# Designing a minibinder for the strand edge of a universal stress protein

How does a small protein hold on to an exposed β-strand? Such a site offers backbone groups that need precisely placed hydrogen-bond partners, along with greasy side chains nearby that are better off covered. That was the problem posed here by a universal stress protein. Every structure and outcome below was computed, and none was measured in an experiment.

Target: MSYHHILVPVDGSPTSLIAVNHATAIAKAFGSKVTLVYALTIDPFISVEFIDSTELAQDYFNKARASIQSILDQAKEQFSQHGISVETKIVEGQTIHTEIIKAANELKADLLVIGSHGRKGFKKFFLGSVTQALLGEIHLPVLVVTE

Starting binder, 94 residues: SAYDVDYLFTAKNSEQLALALRDAKIIAEEAGVTVTLPTVEEIKARPPGTFEWPSQKGPNGEIATFDIEVDENFSDDGDDGRVYIYMNISDDDN

In silico complex, binder last:
């Protein structure tokens, strides 16, 4: 038994949906729990204090969170069809890869599955800055997938 | 639609490398290709750099190809070096 908890970053792109498909196959093979995580970037010029003090700022973040939750719910549907237990998580921070690593550690994930943006072949891939930063810092196995 | 999928598995030590090799086999099997891969010890015996493992074909024409890259500083004692397994799975039409 190798993977008990798989973490899948999701942003609604076709690339992230490819990662969800492949994570489903792995979760099915190992009986793994899956957490889908969306990393929401906090603009450093919109402080929490300013956000909390205005009704318009709160409405903006509520709509953003609702949209993100819809993305997570759509991705989650693929796992429900296969009878796999799935959780969803929104993380917030200024540095996306740091928040993903923090979530992986807190959840005790033992595999990260990520979609790639780019050309085929990983020496030939244009890995995004988030994926490159993750690979430089993360201590658990990573599976990168692209079509 | 037709498929042509690239996979990158990463491993920072022998335990993770064993997992990556097993995962590659499972994914290839799900795609219709039963593959053999080098053992952890065979990979660790290689000099640093990239080597190709022979491609393997499934009964329905699926092809699995492998490139394995061993970092110069890969070791069970360190955190800096990795082994990377690049797998492509495609059908004959691609």
């Amino acid at each position: 038994m190798s993977y008990h908890h798989i973490l899948v970053p999701v942003d609604g792109s076709p690339t992230s949906l490819i990662a969800v498909n492949h994570a489903t196959a792995i979760a099915k093979a190992f009986g793994s729990k899956v957490t889908l995580v969306y990393a929401l970037t906090i603009d450093p010029f919109i402080s929490v204090e300013f956000i909390d003090s205005t009704e318009l700022a709160q409405d903006y973040f509520n709509k953003a969170r609702a949209s993100i939750q819809s993305i997570l719910d759509q991705a989650k549907e693929q796992f429900s069809q296969h009878g796999i237990s799935v959780e969803t998580k929104i993380v917030e921070g200024q540095t996306i890869h740091t928040e993903i690593i923090k979530a992986a550690n807190e959840l005790k994930a033992d595999l990260l599955v990520i979609g790639s943006h780019g050309r085929k072949g990983f020496k030939k891939f244009f890995l995004g800055s988030v994926t490159q930063a993750l690979l430089g810092e993360i201590h658990l196995p990573v599976l990168v997938v692209t079509e | 639609s037709a498929y042509d999928v690239d996979y990158l598995f990463t491993a920072k030590n022998s335990e993770q490398l064993a997992l990556a090799l097993r995962d590659a086999k499972i994914i290839a099997e799900e795609a219709g290709v039963t593959v053999t891969l080098p053992t952890v010890e065979e990979i660790k015996a290689r000099p640093p750099g990239t080597f190709e493992w022979p491609s393997q074909k499934g009964p329905n024409g699926e092809i699995a190809t492998f490139d394995i890259e061993v970092d110069e500083n890969f070791s069970d004692d360190g955190d800096d070096g990795r082994v990377y397994i690049y797998m492509n799975i495609s059908d004959d039409d691609n």

In the starting model, the binder's first strand paired with the target's V142 to T146, while its first helix lay against target Y3, I26 and F30. A script chose the mutations, and each round was built on and compared with the best design so far.

## Round 1: F9R + D23F

Binder F9, in the first strand, rested on target L143. Binder D23, in the first helix, hydrogen-bonded to target Y3 and touched F30. With both replaced, the modelled interface deteriorated sharply, and the starting design stayed. The variant could not be placed reliably. A charge beside leucine or a lost hydrogen bond might have been responsible, but this pair could not separate them.

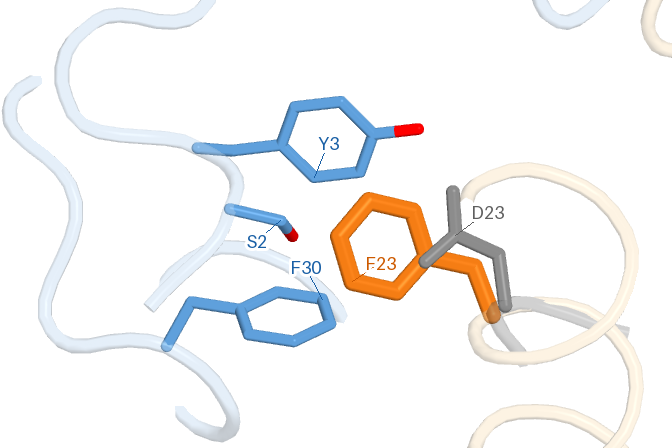
Binder D23F, laid onto the earlier design's pose, near target S2, Y3 and F30, with the old side chain gray, the new one orange and target residues blue. In every panel, a dashed line is a polar contact in that particular model; the text counts only contacts that most of the models share.

## Round 2: V5I + T34D

Binder V5, in the first strand, touched target E147, while loop residue T34 had no steady contact. Predicted affinity increased, and both mutations were carried forward. I5 only grazed target H22, V145 and T146, and D34 stayed clear of the target. These faint contacts did not explain the gain, and neither mutation could be credited alone.

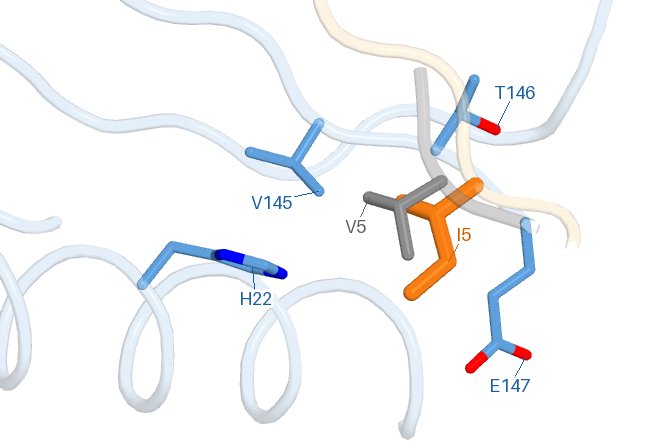
Binder V5I with target H22, V145, T146 and E147.

## Round 3: T10L

Binder T10 paired backbone to backbone with target V142, and its hydroxyl also bonded to that residue's backbone. Leucine was predicted to impair binding severely and was dropped. L10 kept the pairing and reached target L135, but had no hydroxyl to offer. Binder K12 also lost its bond to target H139, and binder E15 and L19 lost contacts with the target's N-terminus. A small polar group probably suited this spot better than extra hydrocarbon.

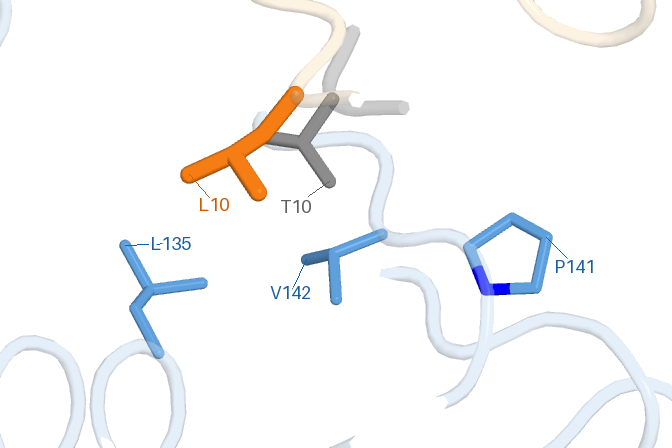
Binder T10L with target L135, P141 and V142.

## Round 4: E69S + Y86H

Binder E69, in the fourth strand, had no steady contact, while Y86, in the fifth, lay against target K123, K124 and F125. The modelled interface deteriorated, so neither mutation was kept. S69 brushed target F122 and K123, H86 retained only F125, and binder E15 lost target M1. The smaller ring covered less of the target's loop, though either mutation could have caused the decline.

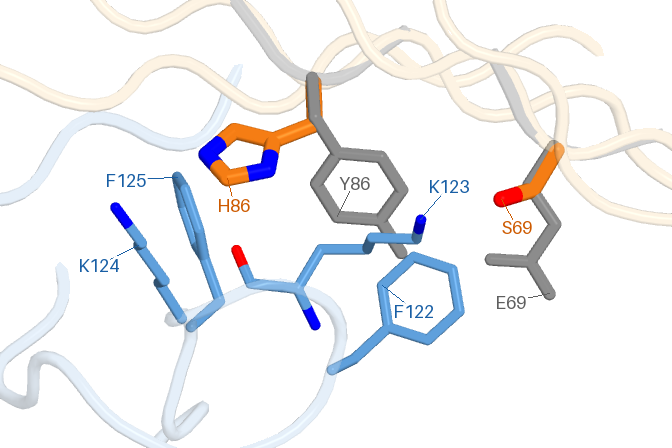
Binder Y86H and E69S with target F122, K123, K124 and F125.

## Round 5: D23W + Y86R

Binder D23 hydrogen-bonded to target Y3, and binder Y86 rested on the target's K123 to F125 loop. Predicted affinity hardly moved, and the pair was not adopted. W23 traded Y3 for target I26, F30, L111 and P141. R86 had no steady contact, and the binder's helix lost target M1. New hydrophobic burial may have offset the losses, or those contacts may have mattered little.

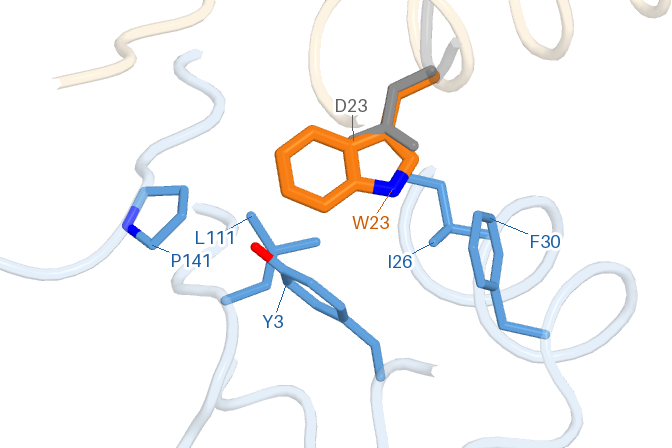
Binder D23W with target Y3, I26, F30, L111 and P141.

## Round 6: D6S + E15L

Binder D6 touched target F125 and T146 and paired with the latter's backbone. Binder E15, in the first helix, touched target M1. Together the mutations were predicted to impair binding and were discarded. S6 kept the pairing and F125 but no longer packed against T146, while L15 still met M1. Such small contact changes left the cause unclear.

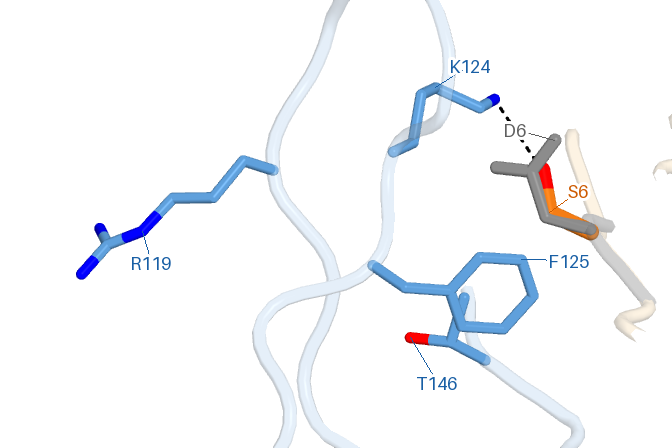
Binder D6S with target R119, K124, F125 and T146.

## Round 7: L8F

Binder L8 paired with the backbone of target V144 and nestled against that residue and F125. Predicted affinity decreased steeply, so leucine stayed. F8 kept those contacts and added target L127 and L135. Touching more residues need not mean fitting better: the rigid ring may have crowded a space that suited leucine.

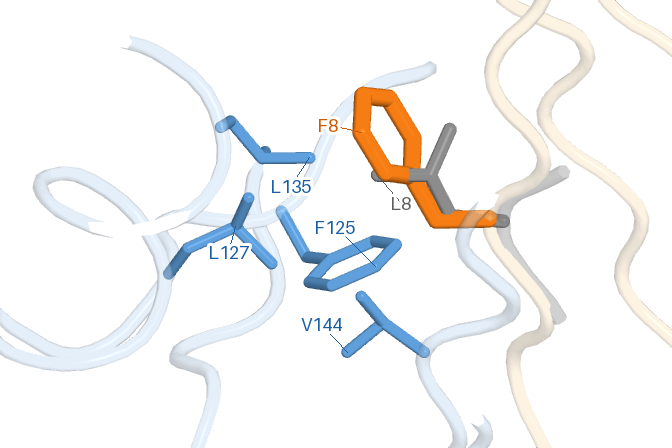
Binder L8F with target F125, L127, L135 and V144.

## Round 8: Y7V

Binder Y7, in the paired strand, hydrogen-bonded to target H22 and covered L143 and V145. The modelled interface deteriorated badly, and the mutation was rejected. No dependable binding arrangement emerged. Valine favors β-strands, but it presumably could replace neither the ring's coverage nor the hydroxyl's reach to the target's helix.

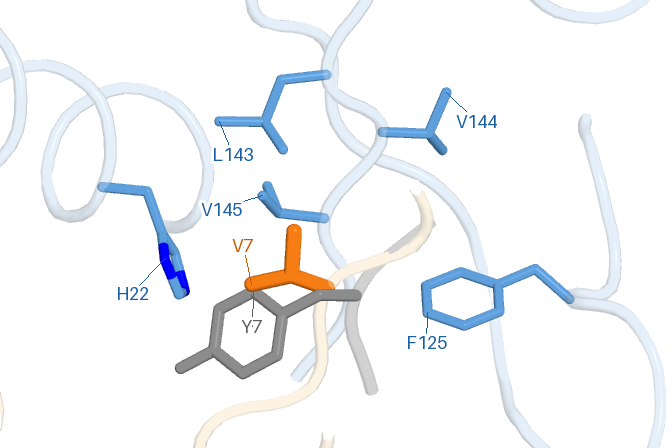
Binder Y7V with target H22, F125, L143, V144 and V145.

## Round 9: D6N + I27V

Binder D6 contacted target F125 and T146, and I27, in the binder's first helix, grazed target H22 and L143. Predicted binding was essentially unchanged, and the best design so far stood. V27 brushed target H22 and I26, and binder E30 gained target A25. Like serine earlier, N6 kept the backbone pairing but stopped packing against target T146, so that loss alone probably did not explain round 6.

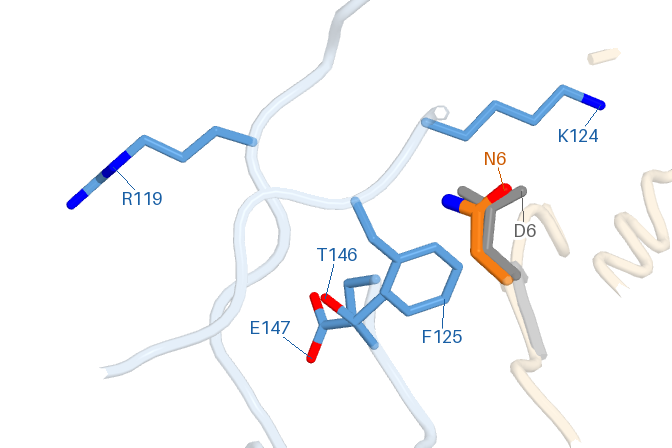
Binder D6N with target R119, K124, F125, T146 and E147.

## Round 10: K12L

Binder K12, in the loop after the first strand, hydrogen-bonded to target H139 and the backbone of I138. Leucine was predicted to improve binding and was carried forward. L12 lay against target H139, and binder Q16 lost its bond to that residue's backbone. Elsewhere, binder D4 gained a backbone hydrogen bond to target K120, and binder L19 and I26 reached target F30 and A25, respectively. Exposed hydrogen bonds compete with water, so nonpolar contact with the histidine may have been worth more, helped by the shifts elsewhere.

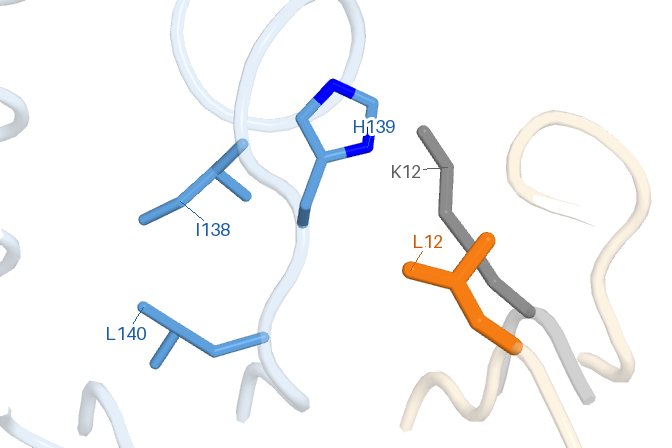
Binder K12L with target I138, H139 and L140.

## Round 11: T10Y

Binder T10 still bonded to the backbone of target V142 through both its own backbone and its hydroxyl. With tyrosine, predicted affinity decreased drastically, and threonine was retained. The variant's position on the target was uncertain. Tyrosine's hydroxyl sits at the far end of a large ring, so, like leucine, it probably added bulk without replacing the short-range bond.

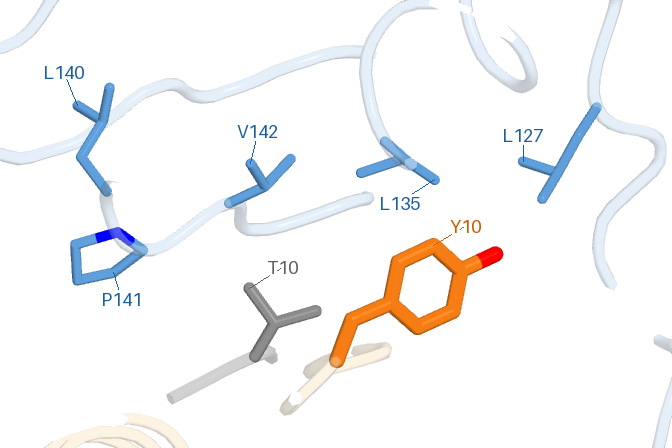
Binder T10Y with target L127, L135, L140, P141 and V142.

## Round 12: E15K

Binder E15 touched target M1. Reversing its charge left the modelled interface about as good as before, and the mutation was not kept. K15 also touched M1, suggesting that the sign of the charge mattered little at this edge.

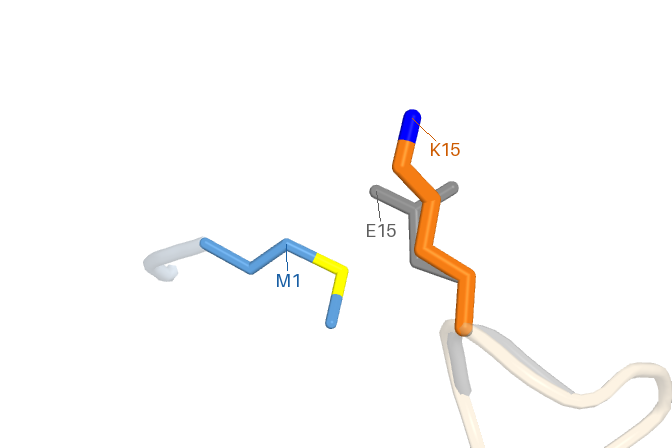
Binder E15K with target M1.

## Round 13: K57R

Binder K57, in the third strand, had no steady target contact. Predicted affinity stayed level, so lysine remained. R57 was also away from the interface, as fitted a neutral result. Binder D6 lost target F125 at no evident cost.

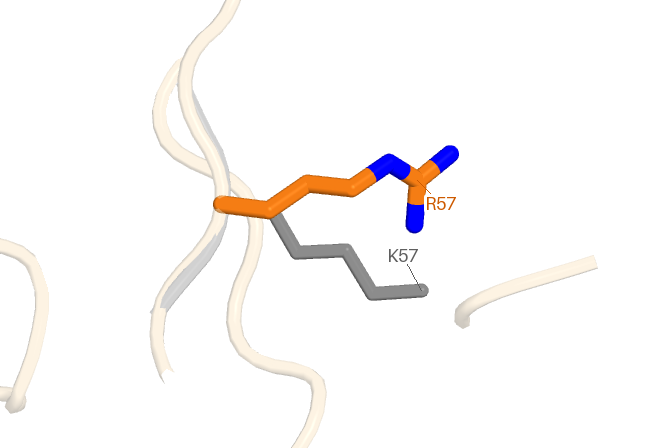
Binder K57R, with no target residue close enough to be drawn.

## Round 14: E41D

Binder E41, in the second helix, made no lasting contact with the target. The mutation had no appreciable effect on predicted binding and was left out. D41 kept the charge and likewise stayed off the target, which probably explained the indifference.

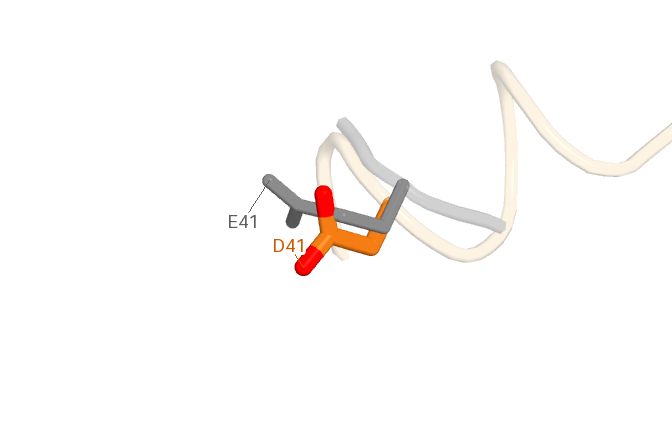
Binder E41D, with no target residue near enough to show.

## Round 15: F9R

Binder F9 rested on target L143, and this time it was mutated alone. The modelled interface deteriorated greatly, so phenylalanine stayed. R9 still touched L143 and hydrogen-bonded to target Y3, but binder D4 lost its bond to target K120 and binder I26 lost target A29. The new bond probably could not repay placing a charge on a greasy surface. This mutation might also have sufficed to cause the decline in round 1.

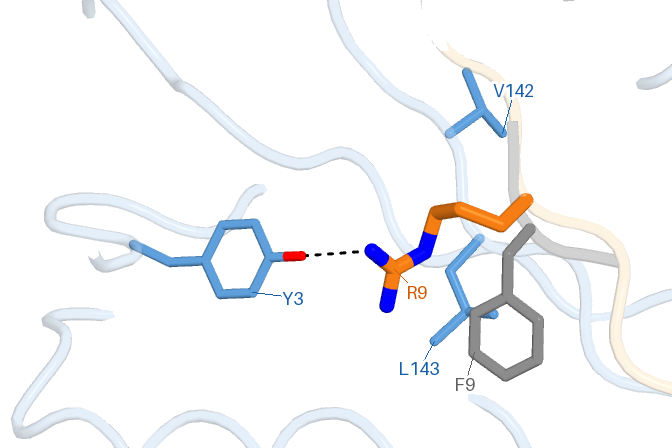
Binder F9R with target Y3, V142 and L143.

## Round 16: A18G

Binder A18, in the first helix, touched target M1. Predicted affinity was much the same with glycine, which was not adopted. G18 had no steady contact, so the methyl group's touch on the target's terminus seemed dispensable.

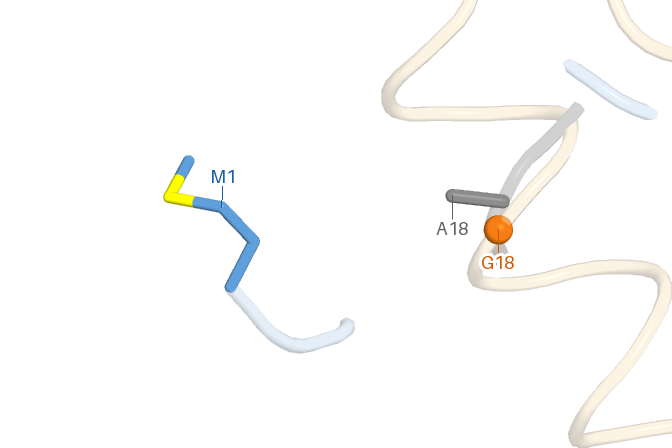
Binder A18G with target M1.

## Round 17: A20Y

Binder A20, also in the first helix, only skimmed target Y3. Tyrosine was predicted to impair binding heavily and was rejected. The variant could not be positioned with any certainty. Alanine's sparse contacts need not have meant spare room, and the ring may have clashed with the target or the binder's own fold.

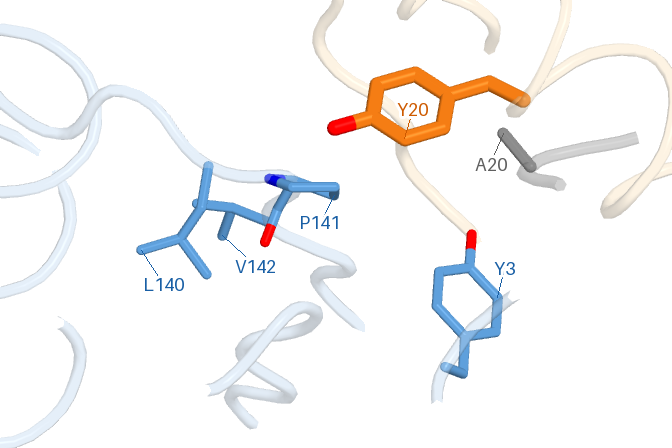
Binder A20Y with target Y3, L140, P141 and V142.

## The resulting design

The best design overall came from round 10 and carried V5I + T34D + K12L. Its predicted binding was far better than the start's, and its interface was modelled with confidence.

Final binder: SAYDIDYLFTALNSEQLALALRDAKIIAEEAGVDVTLPTVEEIKARPPGTFEWPSQKGPNGEIATFDIEVDENFSDDGDDGRVYIYMNISDDDN

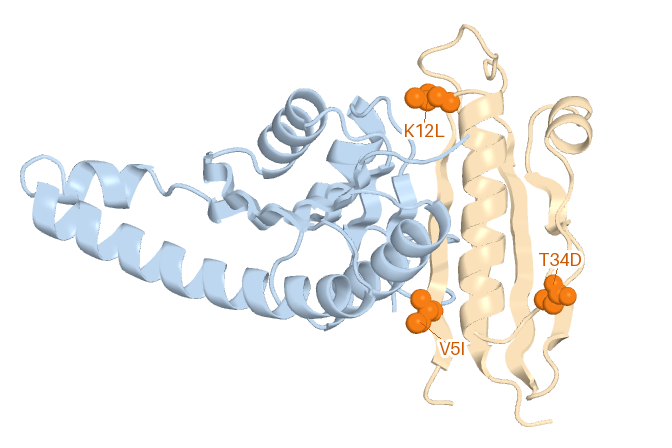
The whole final complex, with the target pale blue, the binder pale orange and side chains that differ from the start as orange spheres.

## What this target wants from a binder

The predictions favored a strand whose positions 6, 8 and 10 paired with the backbones of target T146, V144 and V142. Along it, they favored tyrosine at binder 7 to reach target H22, leucine at 8 against target F125 and V144, phenylalanine at 9 over target L143, and threonine at 10 for its close-set hydroxyl. Just beyond, leucine at binder 12 did better than lysine against target H139.

In the final model, binder L19, R22, D23 and I26 covered the patch around target Y3 and F30, and binder R82 bonded to the backbones of target L135 and I138, though none of these was mutated alone. Binder positions 15, 18, 41 and 57 tolerated their single mutations. The predictions argued against more bulk at binder 8, 10 or 20, a small side chain at 7, and arginine at 9, even where the replacement made new contacts.